The target, a bacterial DUF488 domain-containing protein: MVINTKRWCDPNSPTDGWRILVCRYRPRGLPKKDETWDIWFRQLAPSRELHAKAYGKVTGIPIVWDKYCLQYFKEMNNKNSQNLIAFLAKVIESGENITLLCSSACTDENHCHRQLLKKMIEDKLSEAHRIKDPERFK

The starting design, a 65-residue minibinder: QRRRRPTYREIVARVSAPFRRLLRALLRSGASARALRAYLEMMRTVFDAVDEYFGSYSRYYDDYQ

The predicted pose of the binder on its target:
Amino acid sequence: MVINTKRWCDPNSPTDGWRILVCRYRPRGLPKKDETWDIWFRQLAPSRELHAKAYGKVTGIPIVWDKYCLQYFKEMNNKNSQNLIAFLAKVIESGENITLLCSSACTDENHCHRQLLKKMIEDKLSEAHRIKDPERFK
Amino acid sequence: QRRRRPTYREIVARVSAPFRRLLRALLRSGASARALRAYLEMMRTVFDAVDEYFGSYSRYYDDYQ
């Protein structure tokens, strides 16, 4: 089972599975009937502050990627965000694909919260595997 | 190719299936009260998020403006 990442405006694929919008802001001017995502988990988007820092709107200079990552992980360290990440891990465990959809403004897929979120879901999958057989590491 | 937006009923049905499977597994395994509470909290969070998107349309407009 696969965790895909793309922008919401990138072409759909039959293998996308569950399409999850993880943007802070809904795309402007898009009619509701034209939305192609299944669910919007806004709780998994970076905060308004971190989003502004990423585009250089706070200091005039974009936040460096390492600091962005630390801040994003800190922001996701709450009950609601962790519950949604755990749910997405359960979807993968059940044998379905998911696709995490970020902003159309994203120009560098390697420096996007969608990759950090993918890693957190993968970590949940590894945790579930260890808990299922705790004696395996002895 | 453009994918049609699923209806609220379709999403609720789709989201409910993993939770039904998980609950059956937890009950078969004799899950602790803590595990069942975590299950309920995850379910509440997920359906709250689904309802926020579909069931609270005016709130989405307020957030957008």

The site combined a hydrophobic patch (target Trp18, Ile39, Phe41, Leu84, Phe87 and Val91) with polar neighbours, including target Asn80, Asn83 and an acidic loop carrying Glu35 and Asp38. The binder met it with two helices and an arginine-rich N-terminal loop. All structures and binding effects here came from computation, not from experiments.

## Asp48 to alanine

With alanine in place of binder Asp48, the predicted binding outlook was neutral. Neither side chain made steady contact with the target from this spot on the second helix, so the charge appeared dispensable. The starting design remained the baseline, the best design so far.

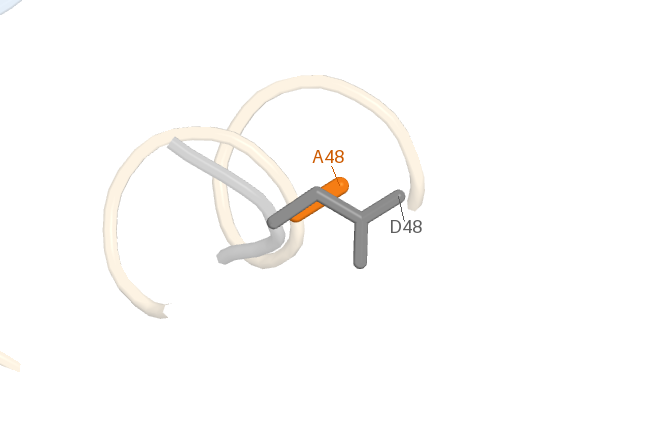
Alanine (orange) in place of Asp48 (gray), with no target residue (blue in other close-ups) near enough to draw. These views use one predicted model apiece and draw its polar contacts as dashes; the discussion ignores those that don't recur across predictions.

## Leu22 to valine

Valine in place of Leu22 seemed to hurt predicted binding badly. On the first helix, leucine had rested against target Lys90. Valine lost that contact, the binder shifted, and its Tyr53 stopped packing against target Trp37. Valine's shorter reach and poorer fit in helices may both have mattered.

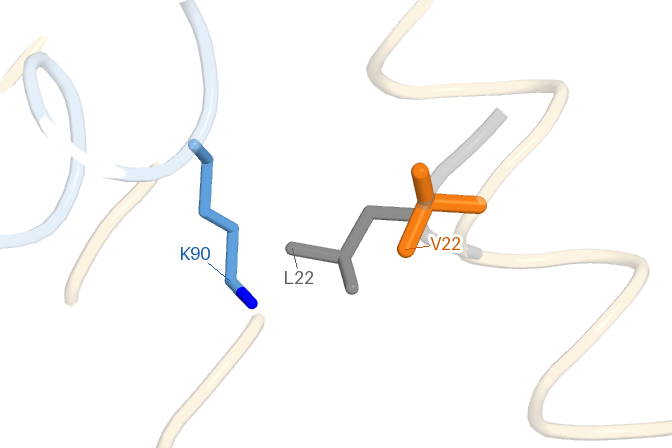
Valine in place of Leu22, beside target Lys90.

## Met42 to histidine

Swapping in histidine for Met42 left a much weaker predicted binder. From the second helix, methionine had touched target Asn83, Ala86 and Phe87. Histidine kept the first two and hydrogen-bonded to the Asn83 backbone, but lost Phe87. As the pose shifted, contacts with target Lys90 and Leu84 went too. A rigid polar ring apparently could not stand in for a flexible, greasy chain.

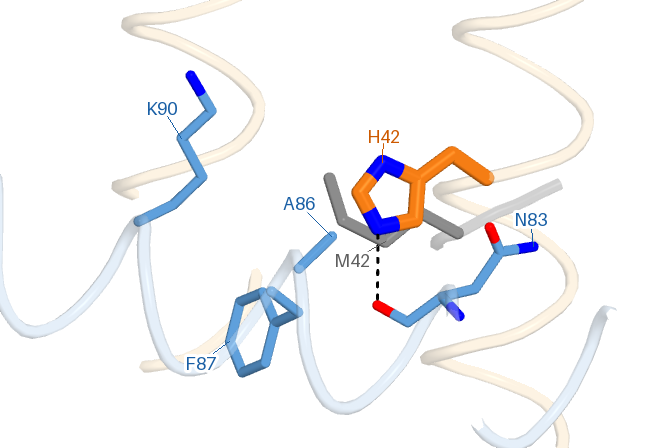
Histidine in place of Met42, with target Asn83, Ala86, Phe87 and Lys90.

## Changes at 23, 32, 33 and 48

This mutant put tyrosine in place of Leu23, glycine in place of Ser32, serine in place of Ala33 and proline in place of Asp48. Its predicted outlook was strongly negative, with no reliable placement on the target. None of the original residues had made steady contact. Proline may have disrupted the second helix, but its effect was not isolated.

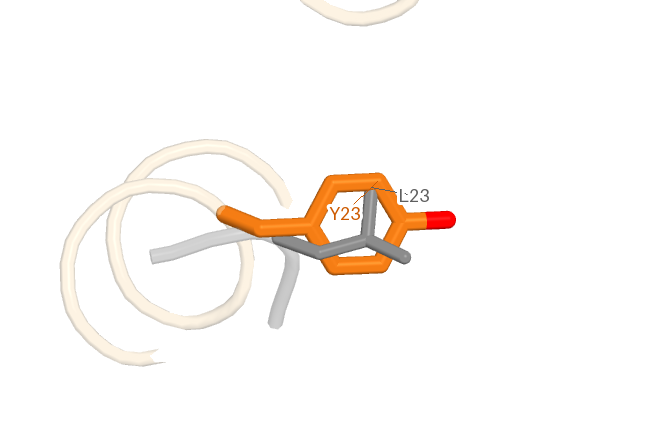
Tyrosine in place of Leu23, overlaid on the baseline pose, with no target residue close enough to draw.

## Tyr53 to histidine

Histidine in place of Tyr53 looked neutral in the prediction. This second-helix tyrosine had hydrogen-bonded to target Glu35 and Trp37 and leaned on Trp37 and Trp40. Histidine kept only the Trp40 contact, suggesting that a smaller ring sufficed without those hydrogen bonds.

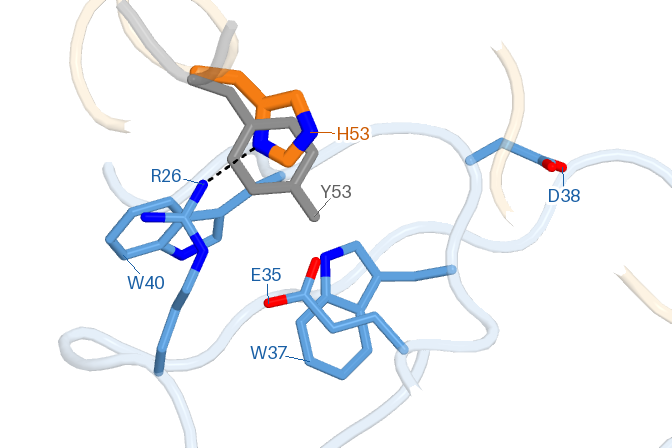
Histidine in place of Tyr53, near target Glu35, Trp37 and Trp40.

## Val46 to glutamine

Putting glutamine in place of Val46 made the modelled binding far weaker. Valine had sat against target Phe87, whereas glutamine found no lasting partner and the binder adopted a different pose. A longer, polar side chain was probably a poor match for this hydrophobic spot on the second helix.

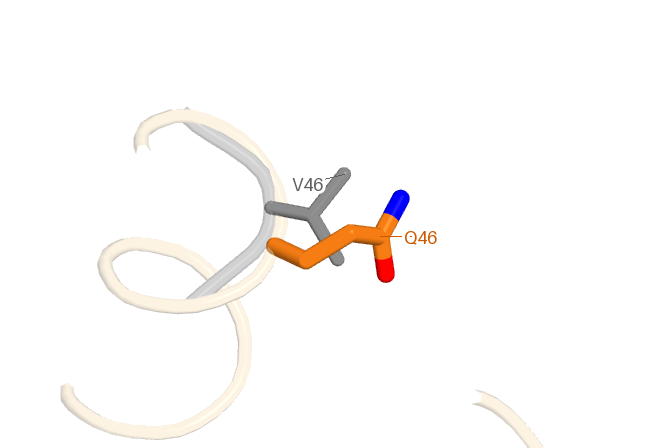
Glutamine in place of Val46, with the old binder overlaid on the new pose and no target residue close enough to draw.

## Ile11 to methionine

For methionine in place of Ile11, the predicted outlook was positive. Both residues touched target Asp38 and Ile39 from the first helix, but the pose shifted. Binder Thr45 gained a hydrogen bond to target Asn80, while binder Arg14 lost its salt bridge to target Glu96. Methionine's flexibility may have let the helices settle better. This mutant became the baseline.

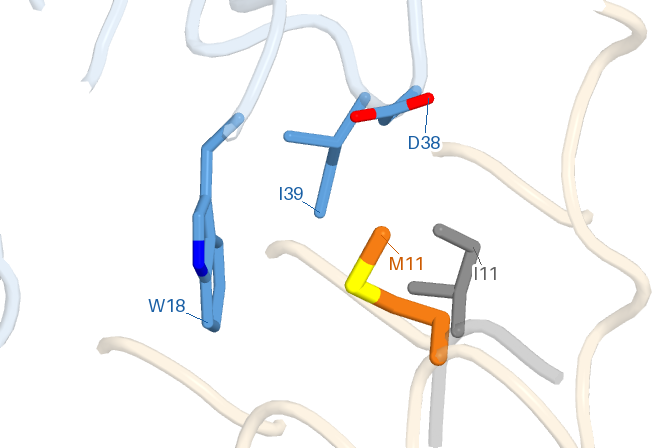
Methionine in place of Ile11, with target Trp18, Asp38 and Ile39.

## Ser32 to alanine

Alanine in place of Ser32 appeared to damage computed binding severely. Neither residue held a target contact from the loop between the helices, yet the binder moved. Its Met42 gained target Lys90, while its Met11, Pro18 and Glu41 lost contacts with target Asp38, Phe87 and Asn83, respectively. Serine may have supported the turn, though local contacts offered no explanation.

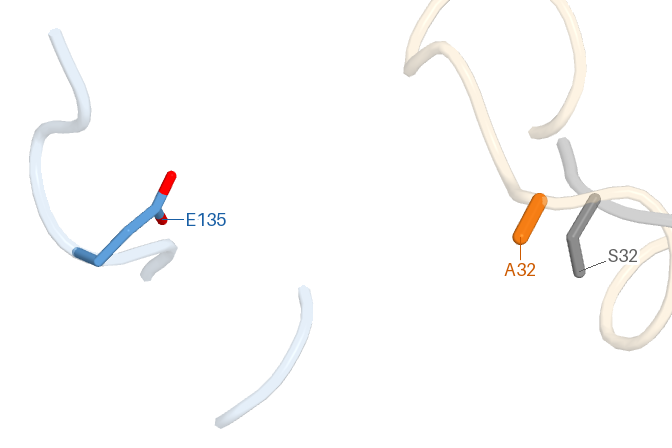
Alanine in place of Ser32, with target Glu135.

## Changes at 18, 41, 43 and 57

Swapping in isoleucine for Pro18, serine for Glu41, arginine for Met43 and valine for Tyr57 gave a stronger predicted binder. In the baseline, proline had touched only target Phe87; isoleucine reached Trp18, Phe87 and Val91. Binder Ser41 kept a backbone hydrogen bond to target Asn83 and added another bond to it. Positions 43 and 57 had no steady contacts before or after.

Fuller hydrophobic coverage, a more regular first helix and the extra bond were all plausible contributors, but none was tested alone. All four changes joined Met11 in the new baseline.

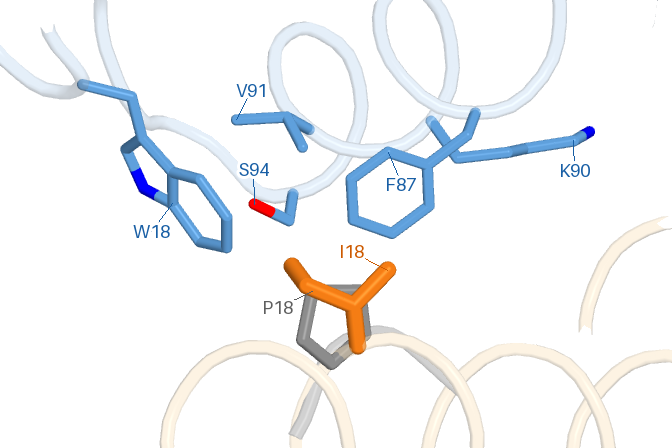
Isoleucine in place of Pro18, near target Trp18, Phe87 and Val91.

## Gln65 to methionine

With methionine in place of Gln65, the computed outlook was neutral, and the baseline stood. The binder's last residue had no stable hold on the target in either form, so the added hydrophobicity presumably had nothing to act on.

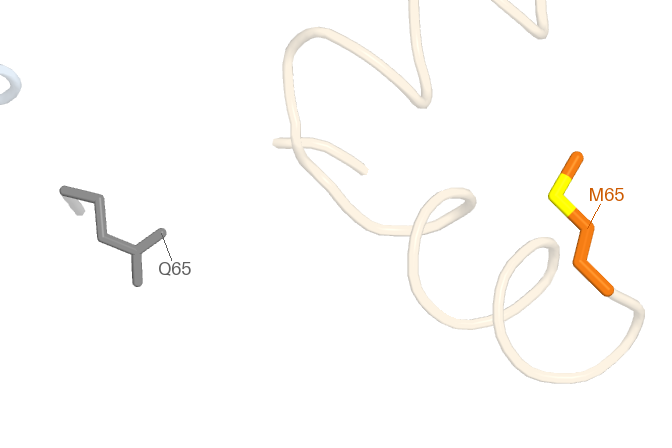
Methionine in place of Gln65, with the old binder overlaid on the new pose and no target residue close enough to draw.

## Changes at 41, 45, 55 and 65

Aspartate in place of Ser41, serine in place of Thr45, alanine in place of Gly55 and asparagine in place of Gln65 together seemed neutral for predicted binding. Asp41 kept only the backbone bond to target Asn83. Ser45 preserved hydrogen bonds to target Asn80 and Asn83 but lost packing against Asn80 and Leu84. Perhaps in compensation, binder Val46 and Ala49 reached target Leu84, and binder Glu52 bonded to target Gln43. Positions 55 and 65 stayed off the interface, and nothing was carried forward.

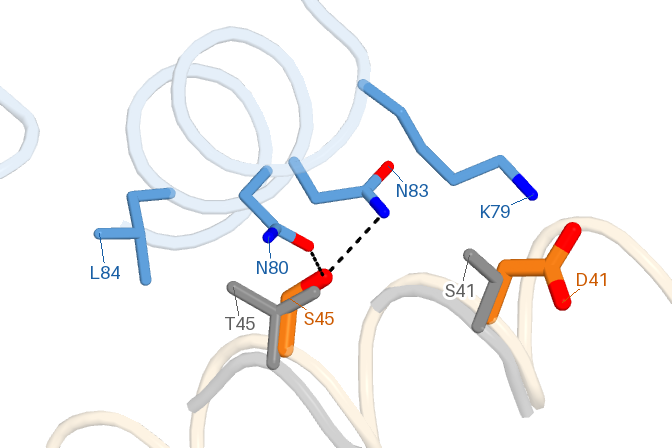
Serine in place of Thr45 and aspartate in place of Ser41, with target Lys79, Asn80, Asn83 and Leu84.

## Ile18 to leucine

Leucine in place of Ile18 left an about equally good binder, by prediction. Leucine kept target Val91 but traded Trp18 and Phe87 for Lys90, and binder Arg3 lost its bond to target Gly17 and its packing against Arg19. Either hydrophobic side chain seemed acceptable, and isoleucine stayed.

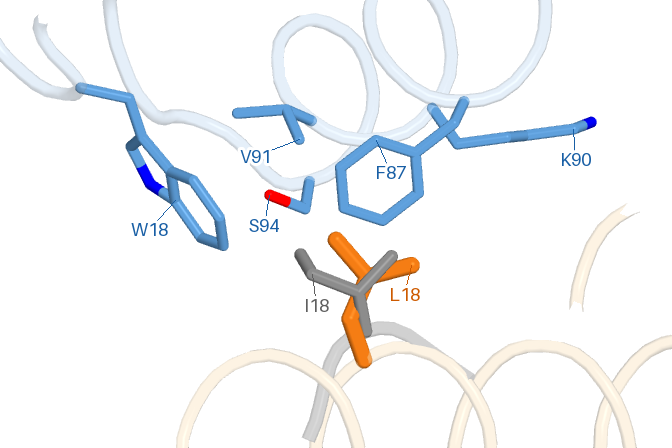
Leucine in place of Ile18, near target Trp18, Phe87, Lys90 and Val91.

## Changes at 2, 3, 18 and 45

This mutant carried valine in place of Arg2, lysine in place of both Arg3 and Ile18, and isoleucine in place of Thr45. The predicted outlook was sharply negative, and no dependable pose emerged. The arginines had formed salt bridges with target Asp34 and Asp38. Lys18 put a charge where the binder had met the hydrophobic patch, and Ile45 lacked a hydroxyl for the target's asparagines. Any of these could have contributed.

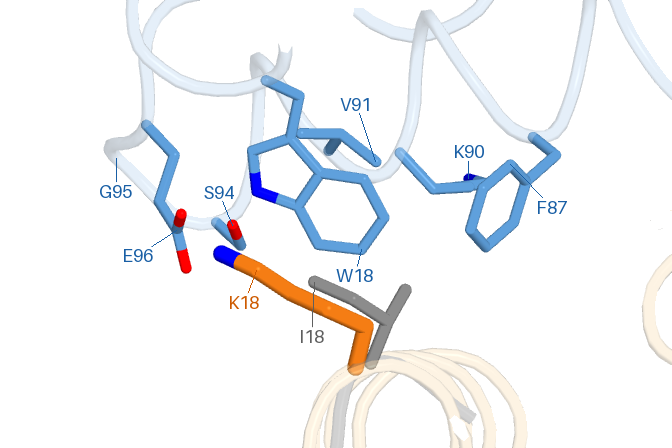
Lysine in place of Ile18, overlaid on the baseline pose near target Trp18, Phe87, Lys90 and Val91.

## Changes at 6, 19, 21 and 49

Serine in place of Pro6, isoleucine in place of Phe19, glutamine in place of Arg21 and valine in place of Ala49 seemed to hurt modelled binding greatly. The originals had touched target Asp38, Phe87, Ser94 (only marginally) and Phe41, respectively. Valine might have crowded the space beside target Phe41, but with an uncertain pose and simultaneous changes, the cause stayed open.

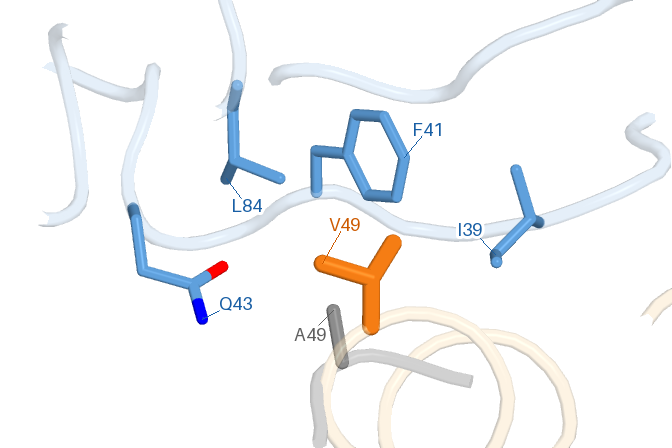
Valine in place of Ala49, overlaid on the baseline pose with target Ile39, Phe41, Gln43 and Leu84.

## Thr45 to serine

Swapping in serine for Thr45 alone left predicted binding about the same. The hydrogen bonds to target Asn80 and Asn83 again survived while packing thinned, and other second-helix residues again picked up target Leu84 and Gln43. Threonine's methyl group therefore looked optional, though the baseline kept it.

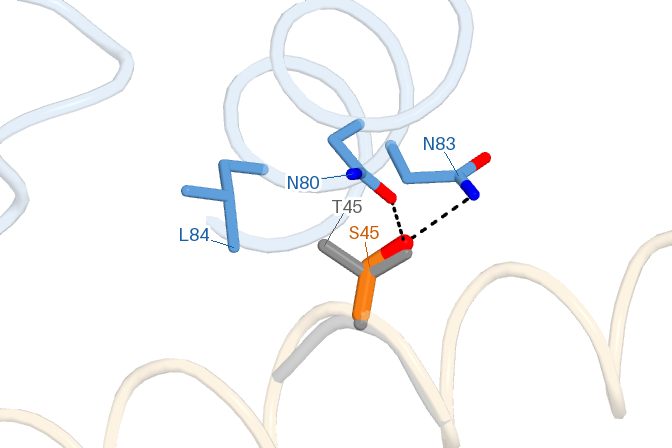
Serine in place of Thr45, with target Asn80, Asn83 and Leu84.

## Phe19 to alanine

For alanine in place of Phe19, the predicted outlook was neutral. This first-helix position lost its contact with target Phe87, which binder Val15, Ile18, Met42 and Val46 also touched in the baseline. That coverage may have made the ring redundant. The change was not kept.

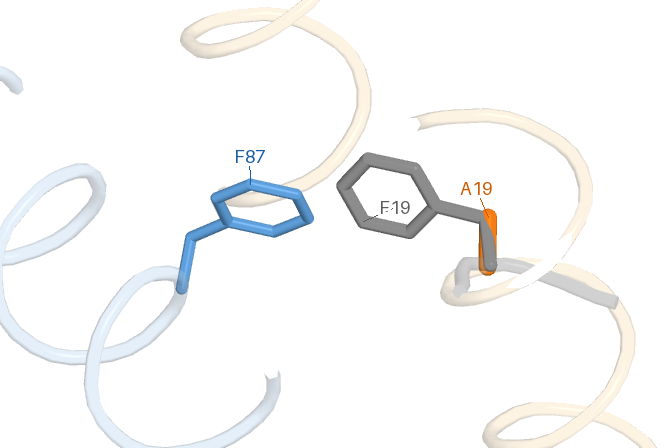
Alanine in place of Phe19, beside target Phe87.

## The best design and what the target favored

The best design carried Met11, Ile18, Ser41, Arg43 and Val57, and was predicted to bind far better than the start: QRRRRPTYREMVARVSAIFRRLLRALLRSGASARALRAYLSMRRTVFDAVDEYFGSVSRYYDDYQ

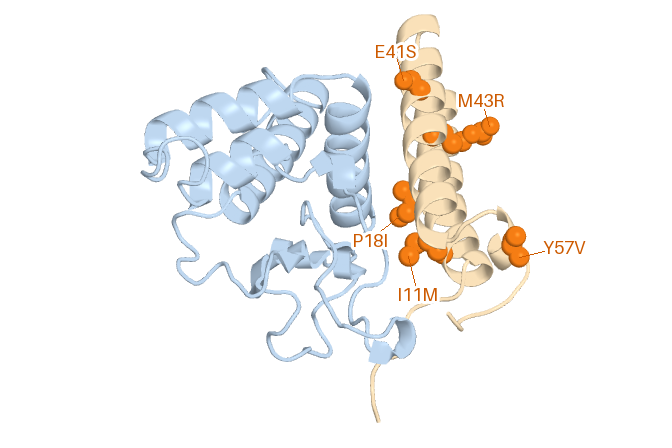
The final complex, with the target pale blue, the binder pale orange and the changed side chains as orange spheres.

The predictions favored hydrophobic cover around target Phe87 and along the Lys90 side chain, most clearly from binder Leu22, Met42 and Val46. They preferred methionine to isoleucine at binder position 11 and accepted isoleucine or leucine at 18. At the polar edge, threonine or serine at binder position 45 served target Asn80 and Asn83. The best design also paired its N-terminal arginines with the target's acidic loop, although their value was never isolated.

Binder positions 19, 48, 53 and 65 tolerated the single changes tried. The predictions argued against shortening Leu22, putting polar residues at 42 or 46, and assuming that a loop residue such as Ser32 was free to change because it made no steady contact with the target.